# Mutations at a minibinder's interface with mycothiol acetyltransferase

This site on mycothiol acetyltransferase, from Actinomycetes, posed a mixed chemical problem. It combined an exposed strand edge, small nonpolar patches and closely spaced acidic and basic side chains. A binder had to satisfy backbone hydrogen bonds and cover nonpolar surface while accommodating both kinds of charge.

Target sequence: MVERMDTAEREEIAALLARAAEGDGRQAVSEQGRLALRSGREDVAHLTSRDEHGALVGYAQIDAEWSAELVVDPARRREGHGRALLRRTLNSGARRLWAHGGHPAATHLAAEFRLELVRELRQLRRTGPAPAVPALPDGVTLRTFEPGRDEEAWLKVNAAAFAHHPEQGSWTRRDLEEREAESWFDPAGFFLAERDGELVGFHWTKAEGGLGEVYVVGVSPTEQGSGLGKALTAVGLRHLGEARGLATVLLYVDADNPAALRVYERAGFTVHEVDLMFGVPS

Starting minibinder, 94 residues: MTREQLLEKLVGDALDALLQGDKILEIFFNGIRIRFEAEKDSEGKKTVRVTAIHRDKKGKTHEATETAPLSDKDKAFKVVLKAVKKFLKEDAKQ

Co-folded model of the target and the binder:
């Protein structure tokens, strides 16, 4: 893949994101948005604002789903840059704005532009010893992901498990390979469940910054009701808690999924923070 | 919305931002970098310098630089779009 964005410009934007994250205590741009910046995805628009001396003061991106994320240098806030940048972004066709962690600056801008809350993504956390792992369903075996071998099979089972999820179910090989290139990627924590040589479920764990994450858990529709989802969840939690020695594990779940929320609450997860998505009124 | 329609909106909104006081703006989209720099001519009238750099899917770089008066936004818009639409069409063929 040929890099189509200047490395120096990309690094300058990444430095702005890092300064903002350090000052705010949370990322203004999602993992997917940061990956899009590093990979130079052709279907994402990147917008910068600079002062009269050429110093980068703001960054926004508009993804293929018309969702926007933006950040203004913490040292340059309250100078109108965020308002101007959001106006550019919305006028260009963006219909939604993320406020990760309920970020006060993004929430304030959303209110100013009369955007409405349309989605709430909850980060849940669990602390404590890993749960006991129940037996796998009869005929199911467990192994770990092999880079260079399992990509297409995983994409197939992921698409099936998330057929009604427009983001997760639509992952391409590029989406997967971008994560494989990340420093946190560890195939020893990427569990695959098989029946008769076919993938029927998985649990992809992530360990970064002293925190574990239930990154993606999926079960083929053909295995629903078998107990495989519970077993896979426990396998990943055991890996994170015991093999990686991580006391705290997080996950993300939409607020409009009360069944999943109840399952995770019973497993000891509690809400830690929320990401808010604001949209233009219909 | 097509990629061309998105580019048109991005360009038009950048020009509006320059008219409202922004000095330097950049757009990166589909291998095209567009830098907009607000300037004043010798009579103090607002102009924009636009530098478009296209790196195609094979890694080749093409560059165009144009200047237009901001007092005629429609003219400035057409100047910018002529150059960058050519780049989008070339990428679609690859």
């Amino acid at each position: 893949m040929v890099e189509r964005m200047d490395t120096a410009e990309r690094e300058e934007i990444a430095a702005l994101l890092a300064r903002a994250a350090e000052g705010d205590g949370r990322q203004a741009v999602s993992e997917q948005g940061r990956l899009a910046l590093r990979s130079g995805r052709e279907d994402v628009a990147h917008l910068t604002s600079r002062d009269e001396h050429g110093a980068l003061v703001g960054y926004a991106q508009i993804d293929a789903e018309w969702s926007a994320e933006l950040v203004v240098d913490p040292a340059r806030r309250r100078e109108g840059h965020g308002r101007a940048l959001l106006r550019r972004t919305l006028n260009s066709g963006a219909r939604r704005l993320w406020a990760h962690g309920g970020h006060p600056a993004a929430t304030h801008l959303a209110a100013e532009f009369r955007l409405e809350l349309v989605r709430e993504l909850r980060q849940l956390r669990r602390t404590g010893p890993a749960p006991a792992v129940p037996a796998l369903p009869d005929g199911v075996t467990l192994r770990t992901f092999e880079p260079g071998r399992d990509e297409e099979a995983w994409l197939k089972v992921n698409a099936a498990a998330f057929a009604h999820h427009p983001e997760q179910g639509s992952w391409t090989r590029r989406d997967l390979e971008e994560r494989e290139a990340e420093s946190w990627f560890d195939p020893a924590g990427f569990f695959l469940a098989e029946r008769d040589g076919e993938l029927v479920g998985f649990h992809w764990t992530k360990a970064e910054g002293g925190l574990g994450e239930v990154y993606v858990v999926g079960v083929s529709p053909t295995e629903q009701g078998s107990g495989l989802g519970k077993a896979l969840t426990a396998v990943g939690l055991r890996h994170l808690g015991e093999a990686r020695g991580l006391a705290t594990v997080l996950l993300y779940v939409d607020a409009d999924n009360p069944a999943a929320l109840r399952v995770y609450e019973r497993a000891g997860f509690t809400v830690h923070e929320v990401d808010l998505m604001f949209g233009v009124p219909s | 919305m097509t990629r061309e329609q998105l580019l048109e909106k991005l360009v038009g909104d950048a020009l509006d931002a320059l008219l409202q006081g922004d000095k330097i703006l950049e757009i990166f989209f589909n291998g095209i970098r567009i830098r907009f720099e607000a300037e004043k001519d010798s009579e103090g009238k607002k102009t924009v310098r636009v530098t478009a750099i296209h790196r195609d899917k094979k890694g080749k770089t093409h560059e165009a630089t144009e200047t237009a008066p901001l007092s005629d936004k429609d003219k400035a818009f057409k100047v910018v779009l002529k150059a960058v639409k050519k780049f989008l069409k070339e990428d679609a063929k690859q």

All structures and binding outcomes described here were computed, and none was measured.

In the starting model, Ile24, Glu26 and Phe28 in the binder's first strand paired through their backbones with target Arg50, Thr48 and His46. The binder's first helix lay alongside, reaching target Trp66, Arg88, Asn91 and Ser92. Each variant was made from, and compared with, the best design so far, termed the template.

## L25D

For the L25D variant, binding to the target was predicted to be far worse. Binder Leu25, in the first strand, had packed against target Ser49 and Arg88, whereas the variant could not be placed reliably. Although aspartate can pair with arginine, the result suggested that this position needed nonpolar bulk more than a complementary charge.

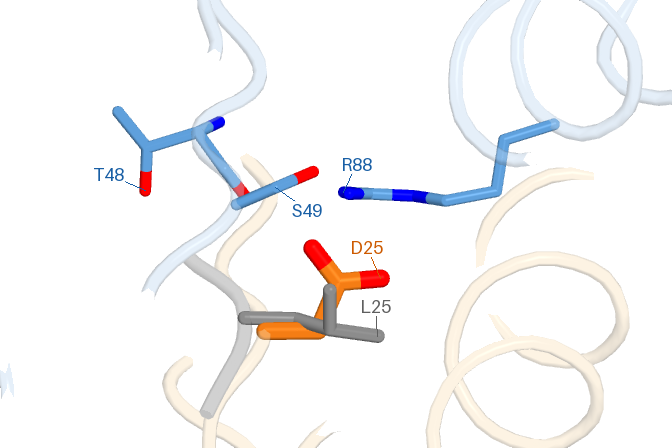
L25D overlaid on the template's pose near target Thr48, Ser49 and Arg88, with the old side chain gray, the new one orange and target residues blue. Only one of the repeated predictions is pictured each time, with dashes for its possible hydrogen bonds; the discussion ignores those that don't recur across predictions.

## R3Y

R3Y, compared with the template, was predicted to reduce affinity sharply. Binder Arg3, early in the first helix, had rested on target Glu42 and Asp43 and hydrogen-bonded to the Glu42 backbone. The tyrosine variant had no dependable binding mode, possibly because a rigid, neutral ring suited this acidic loop less well than a flexible cation.

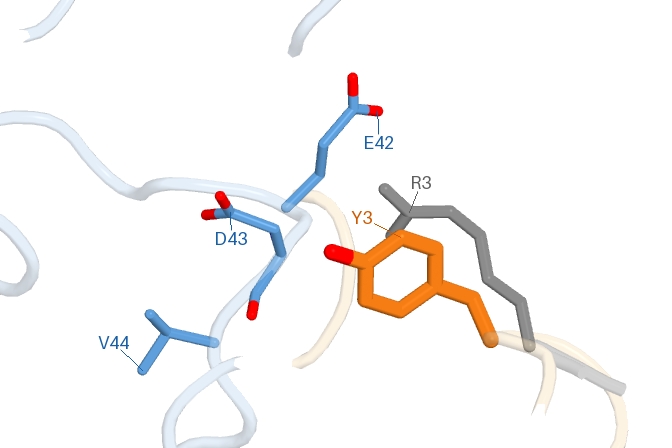
R3Y beside target Glu42, Asp43 and Val44.

## R3E/I24E/I27V/F29L

The R3E/I24E/I27V/F29L variant's predicted grip was far looser than the template's, and its placement was uncertain. Binder Glu3 brought negative charge to the position facing the target's acidic loop. In the binder's first strand, Ile24 had packed on target Arg50, Ile27 had grazed target His46 and Arg88, and Phe29 had covered target Val44 and Ala45. Charge repulsion and lost nonpolar surface were both plausible causes.

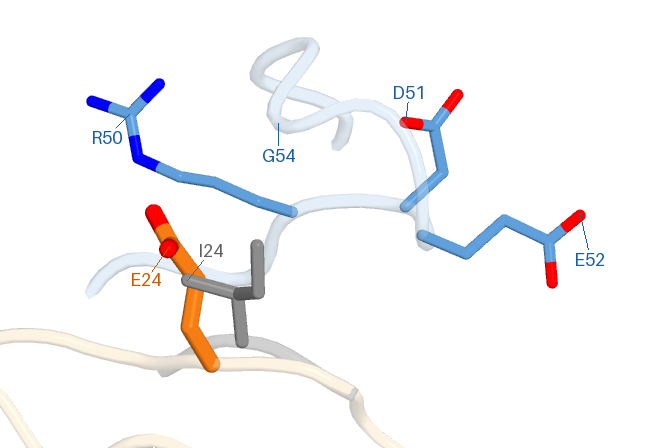
I24E overlaid on the template's pose near target Arg50, Asp51 and Glu52.

## A17Q

For A17Q, the modelled interface was far weaker. Binder Ala17, in the first helix, had packed against target Arg88, and the glutamine variant yielded no reliable complex. A longer side chain may not have fitted where the two helices met.

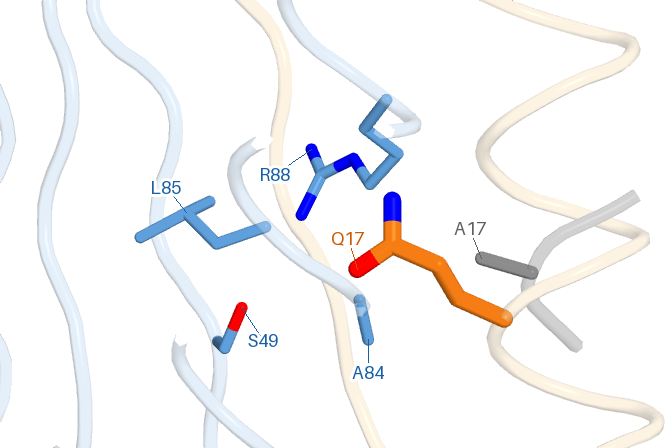
A17Q overlaid on the template's pose near target Ala84, Leu85 and Arg88.

## R3N/K9R/R33I/D91E

R3N/K9R/R33I/D91E was expected to lower affinity greatly, and no clear binding mode emerged. It removed binder Arg3 from the acidic loop and altered binder Lys9, which had packed on target Ser92. It also changed both residues in the salt bridges from binder Arg33 (second strand) to target Glu9 and from binder Asp91 (second helix) to target Arg4. Isoleucine cannot form such a bridge, but its share of the loss was not isolated.

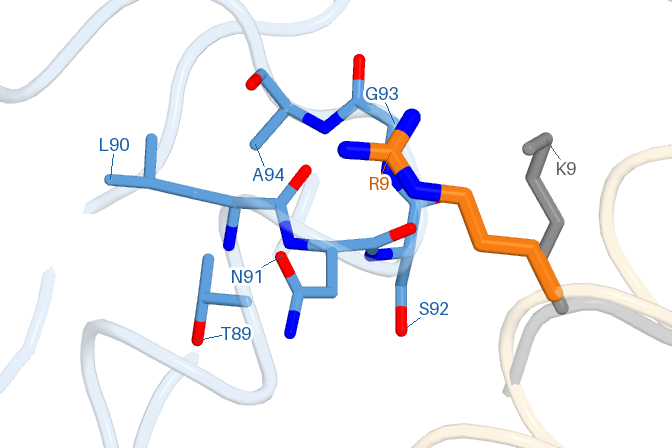
K9R overlaid on the template's pose near target Asn91, Ser92 and Gly93.

## L6R

The L6R variant's computed grip was tighter than before. Binder Leu6, in the first helix, had packed on target Trp66. Arginine kept that packing and added hydrogen bonds to the backbone of target Ile62 and Asp63, probably because its long stem could cover the ring while its tip reached carbonyl oxygens.

Elsewhere, binder Asn30 gained backbone pairing with target Glu42, and binder Ala17 eased away from target Arg88. This variant became the template.

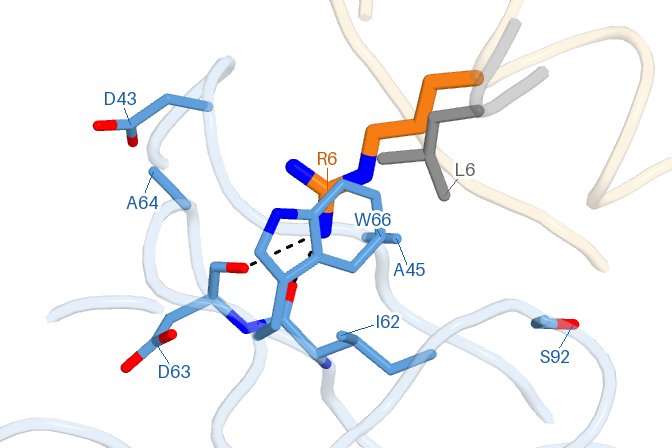
L6R beside target Ile62, Asp63 and Trp66.

## Q20E/L25G/E26Q/F28Q

For Q20E/L25G/E26Q/F28Q, predicted binding was far poorer, with no credible placement. Binder Gln20, in the first helix, had only brushed target Arg87, so the strand mutations seemed likelier causes. They removed the Leu25 side chain, neutralized Glu26, which had formed a salt bridge with target Arg50, and replaced the Phe28 ring that had lain on target Arg4, Met5 and His46. Glycine also tends to destabilize strands.

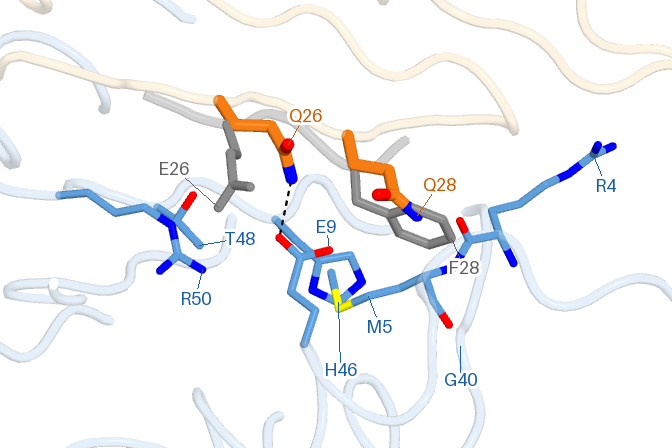
F28Q and E26Q near target Met5, His46, Thr48 and Arg50.

## L10F/A14V/L25M/N30S

L10F/A14V/L25M/N30S was predicted to weaken affinity substantially, and the binder shifted on the target. In its first helix, Leu10 had packed on target Ala45 and Leu47, whereas Phe10 only grazed target Asn91 and Ser92. Binder Val14 lost alanine's marginal contact with target Arg88. Binder Met25 kept target Arg88 but lost Ser49, while binder Ser30 preserved the backbone pairing with target Glu42.

Hydrogen bonds from binder Arg6 to target Ile62 and Asp63, and from binder Asp13 to the target Ser92 side chain, disappeared. Added bulk on the helix face may have displaced it.

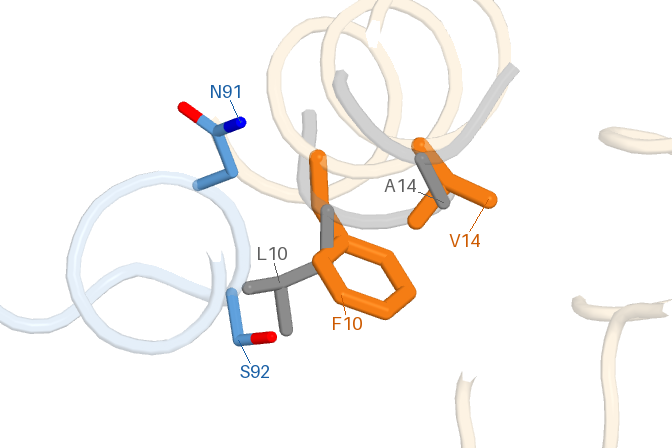
L10F and A14V near target Asn91 and Ser92, with the template overlaid on the new pose.

## K9S/A14G/K57L/K58M

The K9S/A14G/K57L/K58M variant's hold was predicted to be much looser, and its position was unresolved. Binder Lys9 had packed on target Ser92 and hydrogen-bonded to the target Asn91 backbone, and binder Ala14 had skimmed target Arg88. In a binder loop, Lys57 had packed on target Arg4 and Lys58 had brushed target Val2. Serine's short reach and glycine's poor helix propensity may both have contributed.

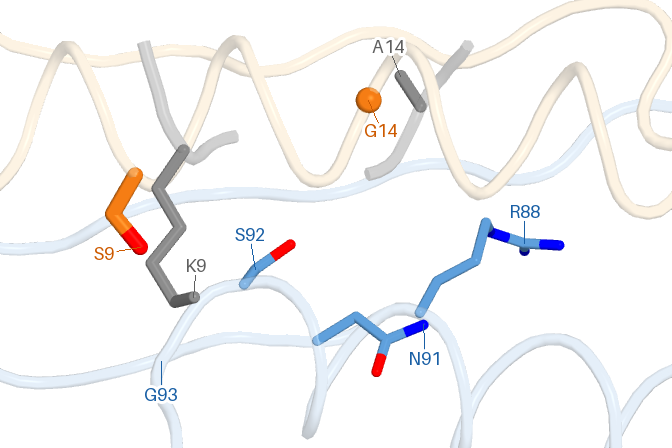
K9S and A14G near target Arg88, Asn91 and Ser92.

## D13E/Q20R/I53S/T61I

For D13E/Q20R/I53S/T61I, the interface was predicted to bind better. In the binder's first helix, Glu13 gave up aspartate's hydrogen bonds to target Ser92 and packed on target Arg88 and Asn91. Binder Arg20 packed on target Arg87 despite their like charges. In the binder's third strand, Ser53 packed on and hydrogen-bonded to target Arg4, which isoleucine had not steadily contacted. Binder Ile61, in the fourth strand, just reached the same arginine.

Longer helix side chains and a new hydroxyl may have improved the fit, although no mutation could be credited alone. All four were carried into the new template.

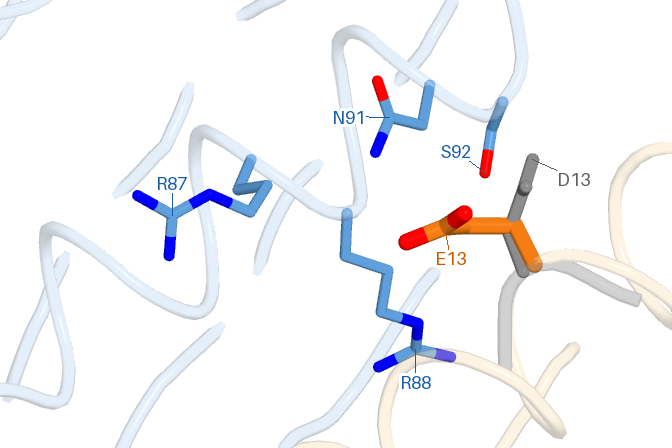
D13E beside target Arg87, Arg88, Asn91 and Ser92.

## R6N/E13D/E26Q/S53I

R6N/E13D/E26Q/S53I, relative to this template, was predicted to cut affinity severely and gave no trustworthy complex. Binder Arg6 had by now also hydrogen-bonded to the target Asp43 backbone, and asparagine was probably too short to replace it. Binder Gln26 lacked the charge to pair with target Arg50. The reversions at binder positions 13 and 53 restored residues from earlier, well-placed designs, making them less likely to explain the whole loss.

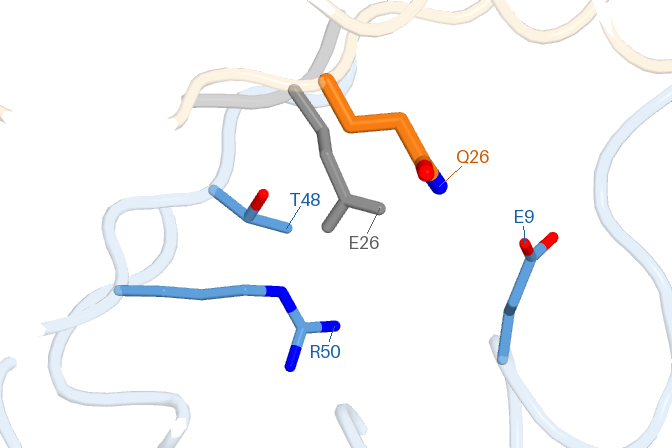
E26Q overlaid on the template's pose near target Glu9, Thr48 and Arg50.

## F29W

The F29W variant's modelled grip was about as tight as before. Binder Phe29, at the end of the first strand, had covered target Asp43, Val44 and Ala45, while tryptophan packed only on Ala45. Binder Arg6 lost its bond to target Asp43, and binder Leu10 its packing on target Leu47. The larger ring was apparently tolerated without benefit, and the template was retained.

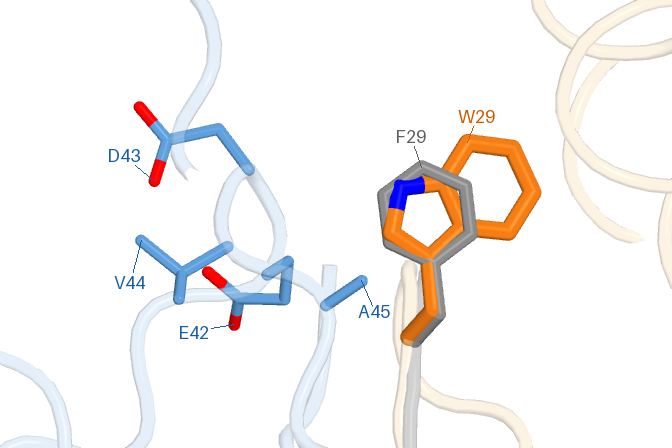
F29W beside target Asp43, Val44 and Ala45.

## F28L

For F28L, predicted binding was essentially unchanged. Binder Phe28 had packed on target Met5, Glu9 and His46. Leucine kept only the packing and backbone pairing with His46, which suggested that an aromatic ring was dispensable here. The mutation was not carried forward.

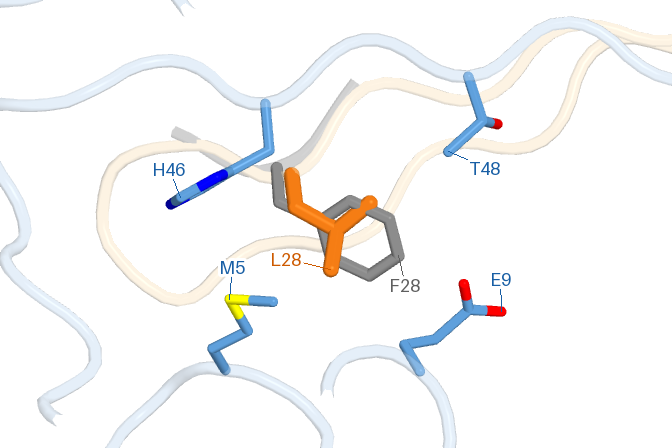
F28L beside target Met5, Glu9 and His46.

## I24Q/F28L/N30H/L88W

I24Q/F28L/N30H/L88W was computed to reduce affinity markedly. Binder Gln24 still packed on target Arg50 but lost the backbone pairing with it, and neighboring binder Lys23 and Leu25 lost packing on target Asp51 and Ser49. Binder Leu28 contacted target Met5 and His46, and binder His30 kept its pairing with target Glu42 while adding packing. Position 88, in the binder's second helix, made no steady target contact before or after.

Because F28L alone had been neutral, the other mutations or the combination were implicated. Fraying at the start of the paired strand was one possible explanation.

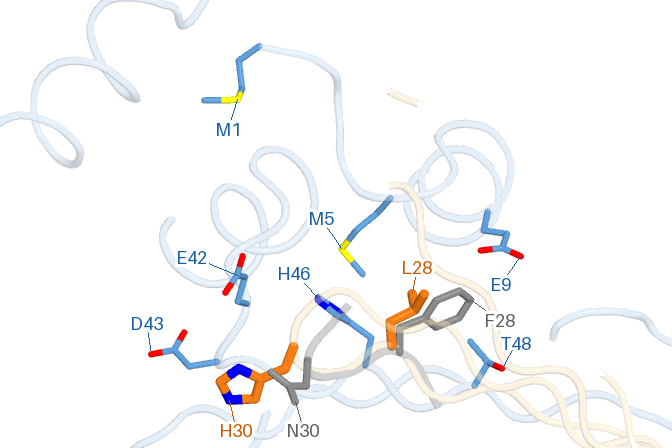
F28L and N30H near target Met5, Glu42 and His46.

## E26D

The E26D variant's predicted grip was no tighter or looser than before. Binder Asp26 kept the hydrogen bonds with target Thr48 and Arg88 and the salt bridge with target Arg50. It lost glutamate's packing on Arg50 but no longer lay close to the like charge of target Glu9. The carboxylate thus seemed to matter more than its reach, and the template stayed in place.

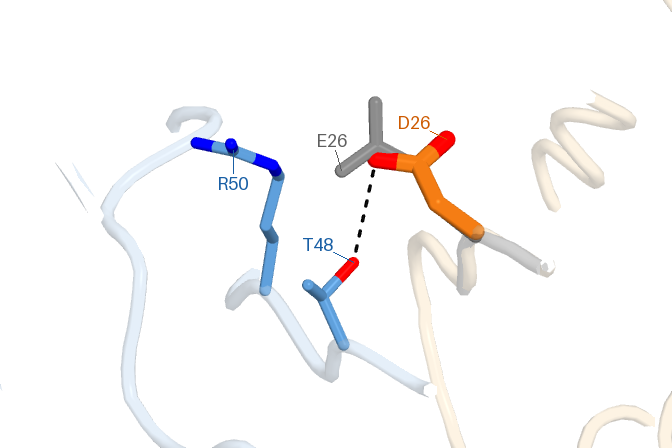
E26D beside target Thr48 and Arg50.

## R6Q/E13R/K23Y/F28M

For R6Q/E13R/K23Y/F28M, expected binding was far worse, with no reliable orientation. The binder lost the cations of Arg6, which had bonded to target backbone, and loop residue Lys23, which had lain on target Asp51 and Glu52. Binder Arg13 put positive charge at the position facing target Arg88, and binder Met28 replaced the ring on target His46. Poorer charge matching was a plausible cause.

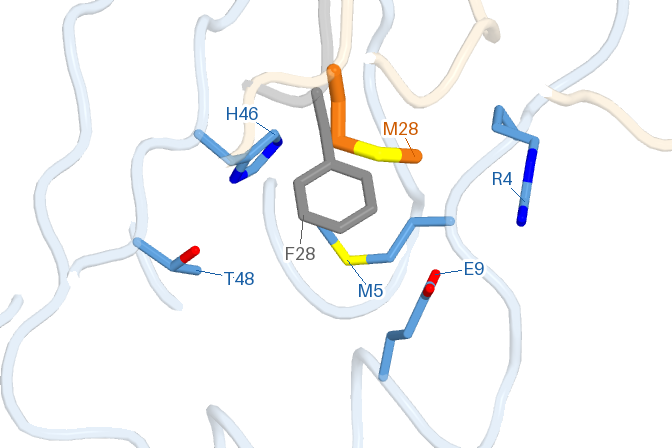
F28M overlaid on the template's pose near target Met5, Glu9 and His46.

## L10F/E13Q/A17I/H54N

L10F/E13Q/A17I/H54N was predicted to diminish affinity greatly, and the binder could not be positioned with confidence. Binder Leu10 had packed on target Ala45 and Leu47, and binder Glu13 on target Arg88 and Asn91. Binder Ala17 and third-strand His54 had only grazed target Arg88 and Arg4, respectively. Crowding at binder positions 10 and 17 was consistent with earlier variants, although the loss of Glu13's charge may also have mattered.

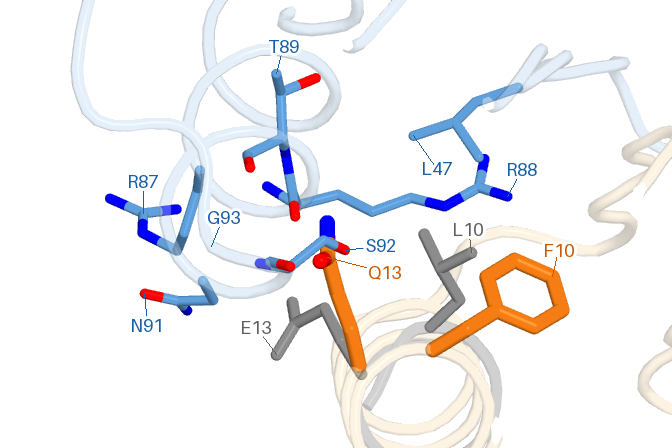
E13Q and L10F overlaid on the template's pose near target Leu47, Arg88 and Asn91.

## Overall best design

The best design carried L6R/D13E/Q20R/I53S/T61I. It had a confidently modelled interface and was predicted to bind far better than the starting design.

Final sequence: MTREQRLEKLVGEALDALLRGDKILEIFFNGIRIRFEAEKDSEGKKTVRVTASHRDKKGKIHEATETAPLSDKDKAFKVVLKAVKKFLKEDAKQ

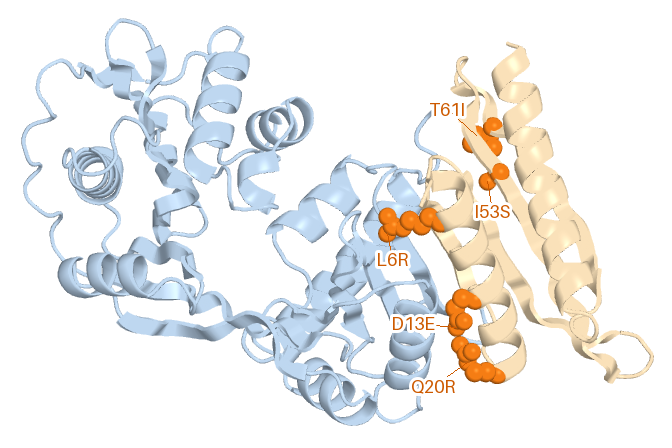
The final complex, with the target pale blue, the binder pale orange and side chains that differ from the start shown as orange spheres.

## What this target wants from a binder

The predictions favored a binder strand paired with target His46, Thr48 and Arg50, extending to Glu42. Along it, they favored leucine at binder position 25 against target Ser49 and Arg88, and either acidic residue at 26 opposite target Arg50. Binder position 28 accepted phenylalanine or leucine, and 29 accepted phenylalanine or tryptophan.

In the binder's first helix, the predictions favored arginine at 3 beside the target's acidic loop, and arginine at 6 to cover target Trp66 and bond to nearby backbone. Leucine at 10, on target Ala45 and Leu47, and alanine at 17 were retained throughout. Binder Glu13, Arg20, Ser53 and Ile61 were supported only as a group.

The clearest changes to avoid were aspartate at binder position 25, tyrosine at 3 and glutamine at 17, each of which alone greatly weakened predicted binding. Phenylalanine at 10, a neutral residue at 26 and shorter amides at 6 were also disfavored, though only in combination with other mutations.